Scientist: The site on ribosomal protein eS24 from Thermoproteaceae mixes hydrophobic side chains with charged groups and exposed backbone. How does a nanobody cover the greasy parts while satisfying the polar ones?

The target sequence is: MSAESFNIVHIRENKLLARRELLVEAVHQNASTPTRQSVREWVAKQLGIDISNVFVRRIKTEFGRGRSLAEVHVYNDSKIARVIEPLYILARNLGEEGKKLLEEAKKRRNERREKKKRKKK

The starting nanobody is: EVQLVESGGGLVQAGGSLRLFCAASGFPVSSSILAWLRQAPGKRREWVATIFILGDTAYADSVKDRFTISRDNAKNTVSLQMNSLKPEDTAIYFCARSNSGGNIISPENYKYWGQGTQVTVSS

Co-folded model of the target and the binder:
């Protein structure tokens, strides 16, 4: 296994948003920057939870160190995540379901624009 | 049935070291989230350290770099190595198992607890 090794560097509970906020270190000296999916899978296994509750916000790679820091949100309920997380985060983390959510939002936006064009005066 | 039994507490001088043990039964520690929490006199239980399913660990800021949580899958135990002890580390130490991977820091999210072991650090 020449892949990344991961480590939770910091963990905070956000009871108001019903989530944990994690900072996850990835050491990948001889590998590429970890994917969002690989971080999500590792976190889900570590916590013994469904991956649908795990969202990677951003991954920042430190130049010259082979080290990345991932900001991760873990929700108690994926329905809460869909209300709270920005749509682009959902799209990046949820695969086909996330893409559907993004396309539906674009569709509603276009429908509002068409409705505006049909107003009299 | 799920049981957790702590041991290894005692009286120790400030600057000293102590190792706590938690014997688990009814479930494998290798696939569980286990934590140490402590309760000082007159205070609420506070989180100390957690070991996660794949073996990664997390610590409260107040004990980081002084305490080490570890587990022995063959013996089905979790331990807490406590170094550079301070009088403020005086507390009853509890071993606890998370019921789910949700909230893993807050004491209210742990359903399975041991009876606790007293650690007293004298100056």
């Amino acid at each position: 296994m020449s892949a990344e090794s991961f480590n939770i560097v910091h963990i905070r509970e956000n009871k108001l948003l019903a989530r944990r906020e994690l900072l996850v270190e990835a050491v990948h000296q001889n590998a590429s920057t970890p994917t969002r999916q690989s971080v999500r899978e590792w976190v889900a296994k570590q916590l013994g939870i469904d991956i649908s509750n795990v969202f990677v916000r951003r991954i920042k790679t430190e130049f010259g160190r082979g080290r990345s820091l991932a900001e991760v949100h873990v929700y108690n309920d994926s329905k809460i995540a869909r209300v709270i997380e920005p749509l682009y985060i959902l799209a990046r983390n949820l695969g086909e379901e996330g893409k559907k959510l993004l396309e539906e939002a674009k569709k509603r936006r276009n429908e509002r624009r068409e409705k505006k064009k049909r107003k009299k005066k | 049935e799920v049981q957790l039994v702590e041991s290894g507490g005692g009286l120790v001088q400030a600057g000293g070291s102590l190792r706590l043990f938690c014997a688990a039964s009814g479930f494998p520690v290798s696939s569980s989230i286990l934590a140490w929490l402590r309760q000082a006199p007159g205070k609420r239980r506070e989180w100390v350290a957690t070991i996660f399913i794949l073996g990664d660990t997390a610590y409260a800021d107040s004990v980081k770099d002084r305490f080490t949580i570890s587990r022995d899958n063959a013996k089905n135990t979790v331990s807490l190595q406590m170094n550079s002890l301070k009088p403020e580390d005086t507390a009853i130490y509890f071993c606890a198992r998370s019921n789910s991977g949700g909230n893993i820091i807050s004491p209210e999210n742990y359903k399975y607890w041991g009876q606790g072991t007293q650690v007293t650090v004298s100056s």

Colleague: Every structure and binding effect here is computed, not measured. Numbering runs sequentially along each chain, without an antibody scheme. Each mutant is compared with the parent, the best design so far.

Scientist: What does Gly102→Asp do in the binder's CDR3?

Colleague: Predicted affinity is essentially unchanged, so the parent stays. Either residue hydrogen-bonds to target Arg20 through its backbone, and the new carboxylate forms no salt bridge. Binder Asn103 loses its contact with target Glu13.

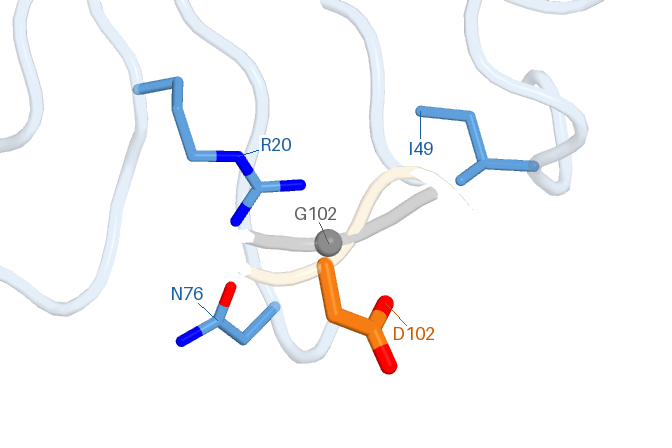
Gly102→Asp near target Arg20, with the old side chain gray, the new one orange and target residues blue. Each close-up shows one of several predicted models, with close polar atoms joined by dashes; the text counts only contacts that most of the models share.

Scientist: And Ile53→Leu/Thr57→Lys in CDR2?

Colleague: Predicted affinity holds about level, and neither is kept. Leucine preserves isoleucine's packing and backbone-to-backbone hydrogen bond with target Gln46, while position 57 only grazes the target either way. Binder Gly101 loses its backbone bond to target Leu47.

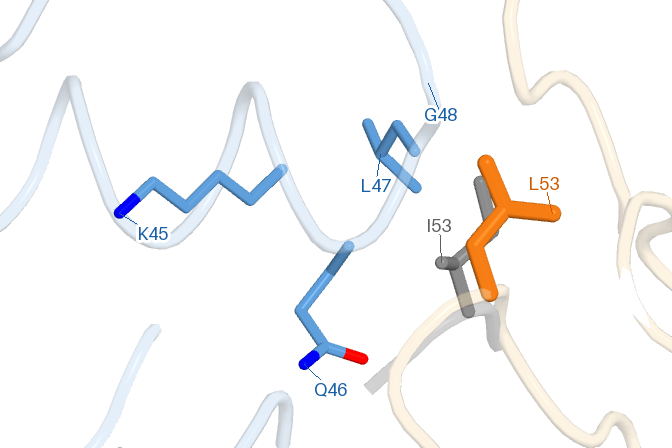
Ile53→Leu beside target Gln46 and Leu47.

Scientist: What about Ile53→Gln/Ile105→Tyr?

Colleague: Predicted affinity decreases sharply. In the parent, Ile53 rests against target Gln46, and CDR3's Ile105 lies along target Ile11, Arg12 and Glu13. The mutant cannot be placed reliably, so added polarity at 53, added bulk at 105, or both could be responsible.

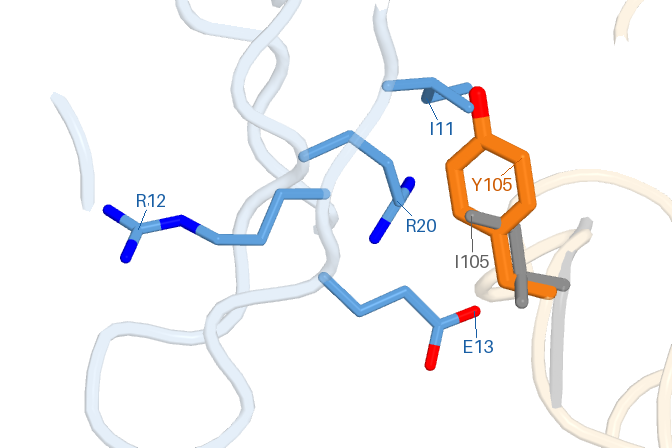
Ile105→Tyr overlaid on the parent's pose, near target Ile11, Arg12 and Glu13.

Scientist: How does Ile33→Thr fare in CDR1?

Colleague: It brings a large decrease in predicted affinity. Ile33 touches Leu47 on the target helix. The mutant's contacts are uncertain, but a smaller, polar side chain probably covers that leucine poorly.

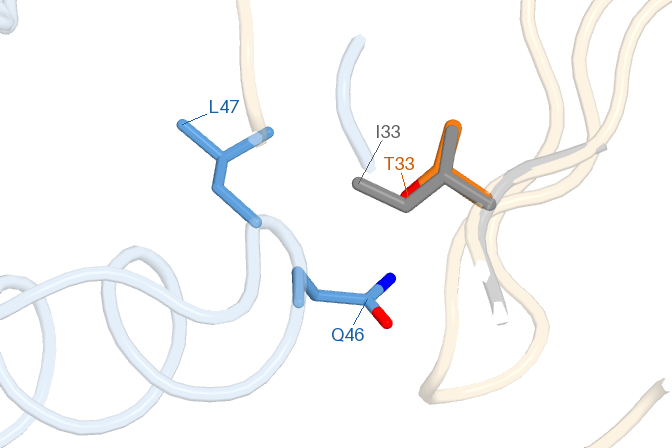
Ile33→Thr beside target Gln46 and Leu47.

Scientist: And Leu54→Phe/Gly102→Ser?

Colleague: Predicted affinity decreases steeply, with no dependable binding geometry. Leu54 in CDR2 normally lies against target Lys45 and Gln46. Since position 102 accepts aspartate, I suspect the aromatic ring fits badly, but the pair doesn't isolate it.

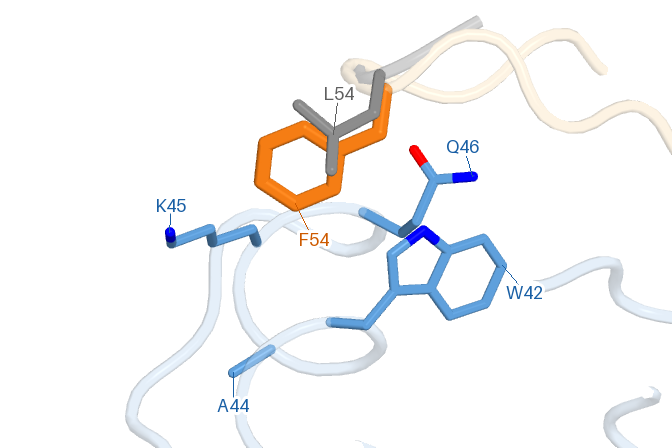
Leu54→Phe overlaid on the parent's pose, near target Trp42, Lys45 and Gln46.

Scientist: What happens with Gly101→Trp/Gly102→Gln?

Colleague: Predicted affinity decreases. These glycines make backbone hydrogen bonds to target Leu47 and Arg20, respectively. Large side chains may crowd the loop or restrict its shape, though the mutant's placement is too uncertain to tell.

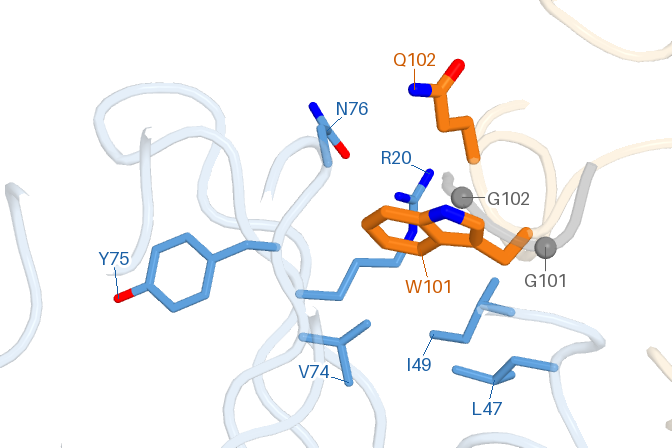
Gly101→Trp/Gly102→Gln near target Arg20, Leu47 and Ile49.

Scientist: Further along CDR3, what about Ser106→Leu?

Colleague: The decrease in predicted affinity is large. Ser106 hydrogen-bonds to target Glu13 through both backbone and hydroxyl. No trustworthy pose emerges, but leucine lacks that hydroxyl and would presumably put hydrocarbon beside a charge.

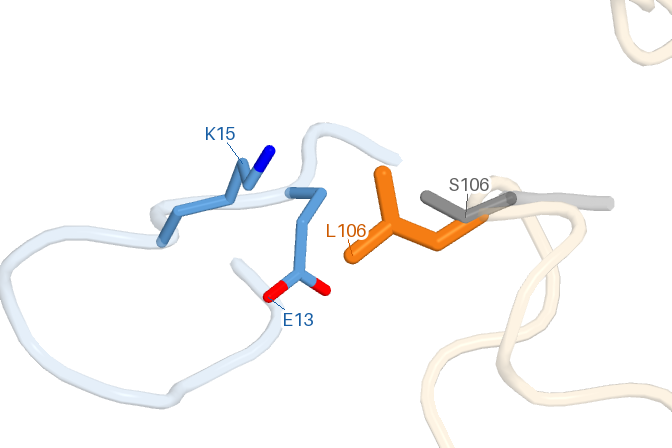
Ser106→Leu beside target Glu13 and Lys15.

Scientist: And Asp56→Ser in CDR2?

Colleague: Predicted affinity increases, and this mutant becomes the parent. Aspartate contacts target Asn7 and Trp42 and hydrogen-bonds to the Ile8 backbone, whereas serine keeps only the Trp42 contact in this model. The contacts therefore don't explain the gain. Perhaps a small neutral group is cheaper to strip of water than a carboxylate.

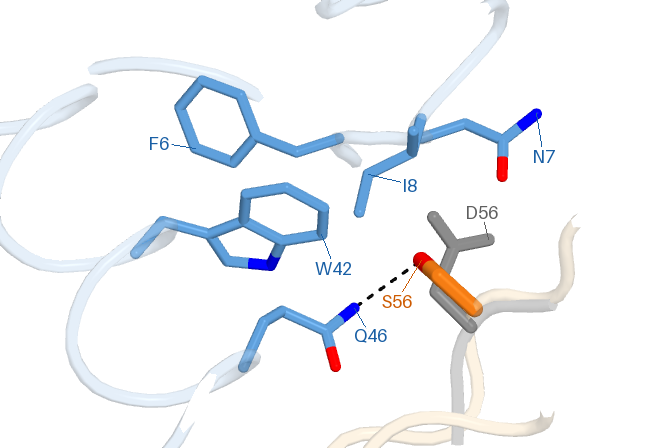
Asp56→Ser near target Asn7, Ile8 and Trp42.

Scientist: What does Ile53→Thr do on that parent?

Colleague: Predicted affinity decreases greatly, leaving no reliable pose. Ile53 both packs against target Gln46 and bonds to it through the backbone. Threonine has the same backbone groups, which suggests that the hydrophobic side chain helps hold them in position.

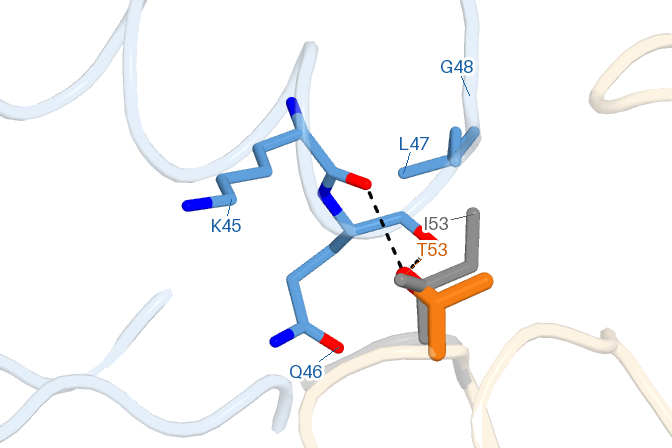
Ile53→Thr beside target Gln46 and Leu47.

Scientist: Next door, Leu54→Glu?

Colleague: Predicted affinity again decreases sharply. Leucine covers target Lys45 and Gln46. Glutamate might seem a partner for the lysine, but no credible complex supports that pairing. The leucine probably exploits the hydrocarbon stems of those polar side chains.

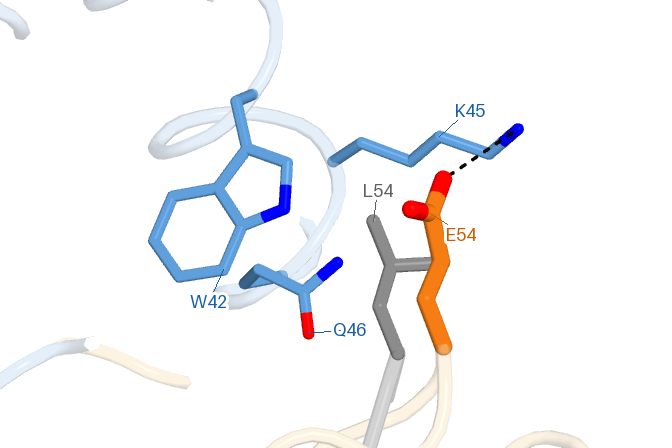
Leu54→Glu near target Trp42, Lys45 and Gln46.

Scientist: How about Ile33→Phe?

Colleague: There is a steep decrease in predicted affinity. Whether the ring replaces isoleucine's contact with target Leu47 is unresolved. With threonine also disfavored, this position appears to need shape as well as hydrophobicity.

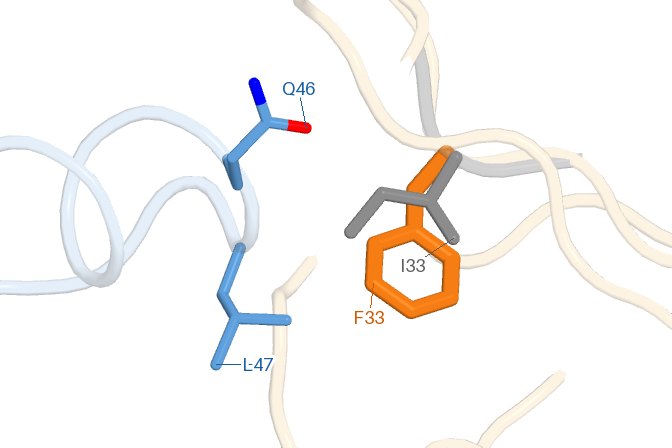
Ile33→Phe beside target Gln46 and Leu47.

Scientist: What about Ala58→Leu/Ile105→Lys?

Colleague: Predicted affinity increases, and both join Ser56 in the parent. In CDR2, Ala58 scarcely reaches target Ile11, while leucine packs against both Val9 and Ile11. Position 105 trades its contact with target Arg12 for a hydrogen bond to the Ile11 backbone.

Elsewhere, binder Phe52 regains contact with target Ile11, binder Leu54 reaches target Trp42, and the Gly101 backbone bonds to target Arg20, although Ser106 loses its side-chain bond to target Glu13. Fuller coverage of the hydrophobic strand plausibly helps, but neither substitution can take the credit alone.

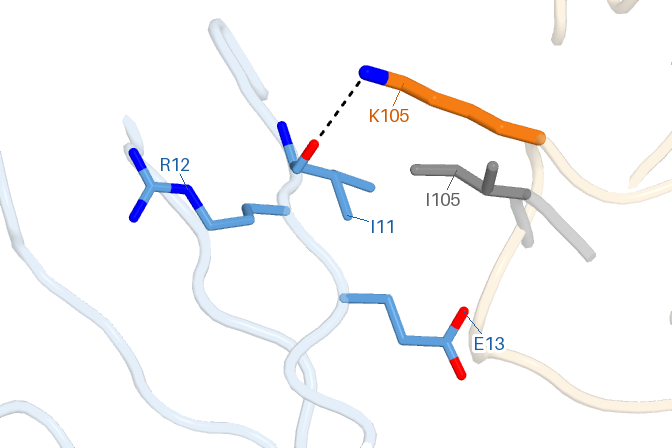
Ile105→Lys beside target Ile11, Arg12 and Glu13.

Scientist: And Ile53→Thr/Leu54→Asn?

Colleague: Predicted affinity decreases heavily, and the binding geometry becomes uncertain. The parent's pair covers target Trp42, Lys45 and Gln46, packing that polar replacements probably weaken. Threonine alone is already damaging, so asparagine's share is unknown.

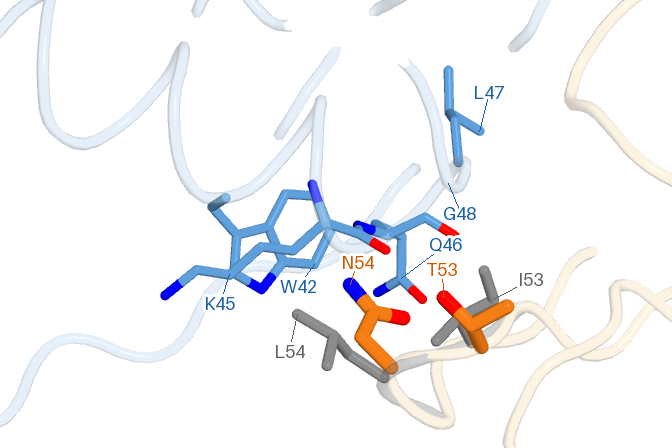
Ile53→Thr/Leu54→Asn overlaid on the parent's pose, near target Trp42, Lys45 and Gln46.

Scientist: What does Ile53→Trp give?

Colleague: A large decrease in predicted affinity, without a convincing pose. The indole may be too bulky to let the backbone approach target Gln46, as isoleucine and leucine both do.

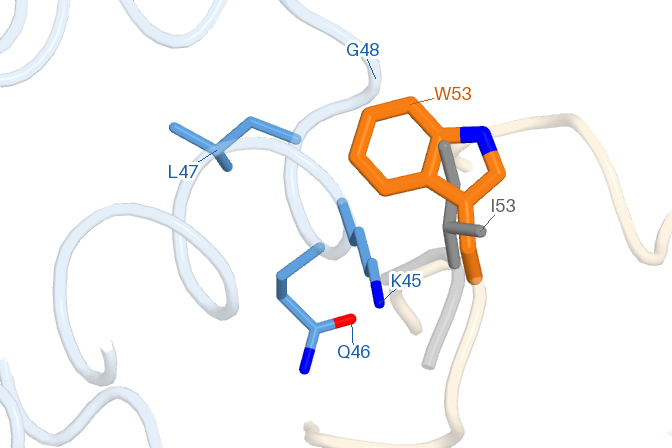
Ile53→Trp near target Gln46, Leu47 and Gly48.

Scientist: And Phe52→Pro in CDR2?

Colleague: Predicted affinity decreases drastically. Phe52 bridges the target's strand, at Ile8 and Ile11, and its helix, at Gln46 and Leu47. The mutant's arrangement is unclear, but proline removes the aromatic bridge and may also distort the loop.

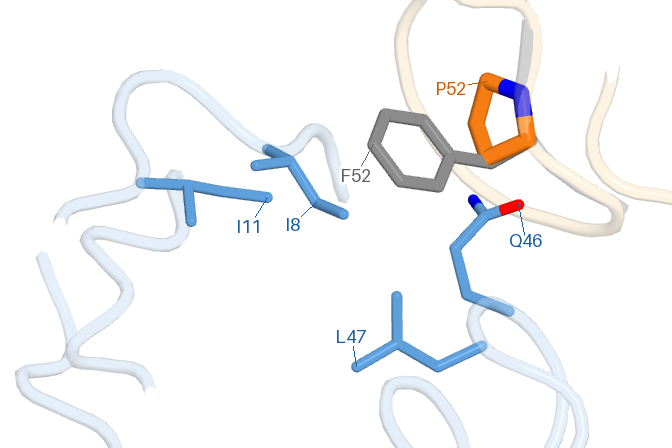
Phe52→Pro among target Ile8, Ile11, Gln46 and Leu47.

Scientist: Which design comes out best overall?

Colleague: The one carrying Asp56→Ser/Ala58→Leu/Ile105→Lys. Its predicted affinity is far above the start's, and its interface is modelled with moderate confidence. In this model, Ser56 also hydrogen-bonds to target Asn7 and the Ile8 backbone.

Its sequence is: EVQLVESGGGLVQAGGSLRLFCAASGFPVSSSILAWLRQAPGKRREWVATIFILGSTLYADSVKDRFTISRDNAKNTVSLQMNSLKPEDTAIYFCARSNSGGNIKSPENYKYWGQGTQVTVSS

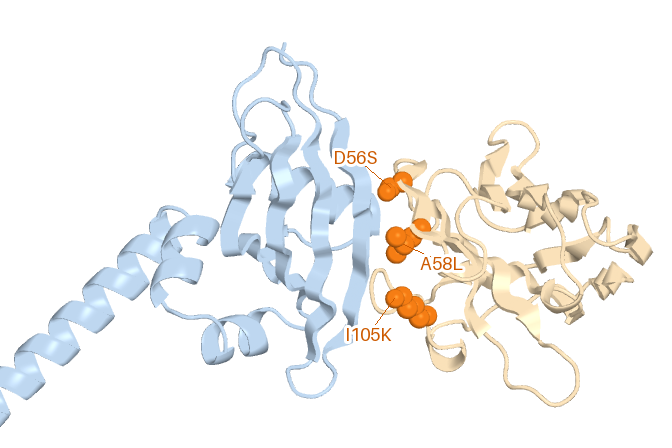
The whole final complex, with the target pale blue, the binder pale orange and side chains differing from the start as orange spheres.

Scientist: So what does this target want from a binder?

Colleague: The predictions favor a closely fitted hydrophobic center: aromatic Phe52 spanning strand and helix, and medium-sized aliphatic side chains at binder positions 33, 53 and 54, with backbone hydrogen bonds to target Gln46. Along the strand, they favor small, neutral serine at 56, and leucine at 58 together with lysine at 105. In CDR3, Ile104 covers target Ile11 and Glu108 forms a salt bridge with target Lys15, though neither is varied here.

They disfavor polar or bulky aromatic replacements at 33 and 53, glutamate at 54, proline at 52, leucine at 106, and enlarging Gly101 and Gly102 together.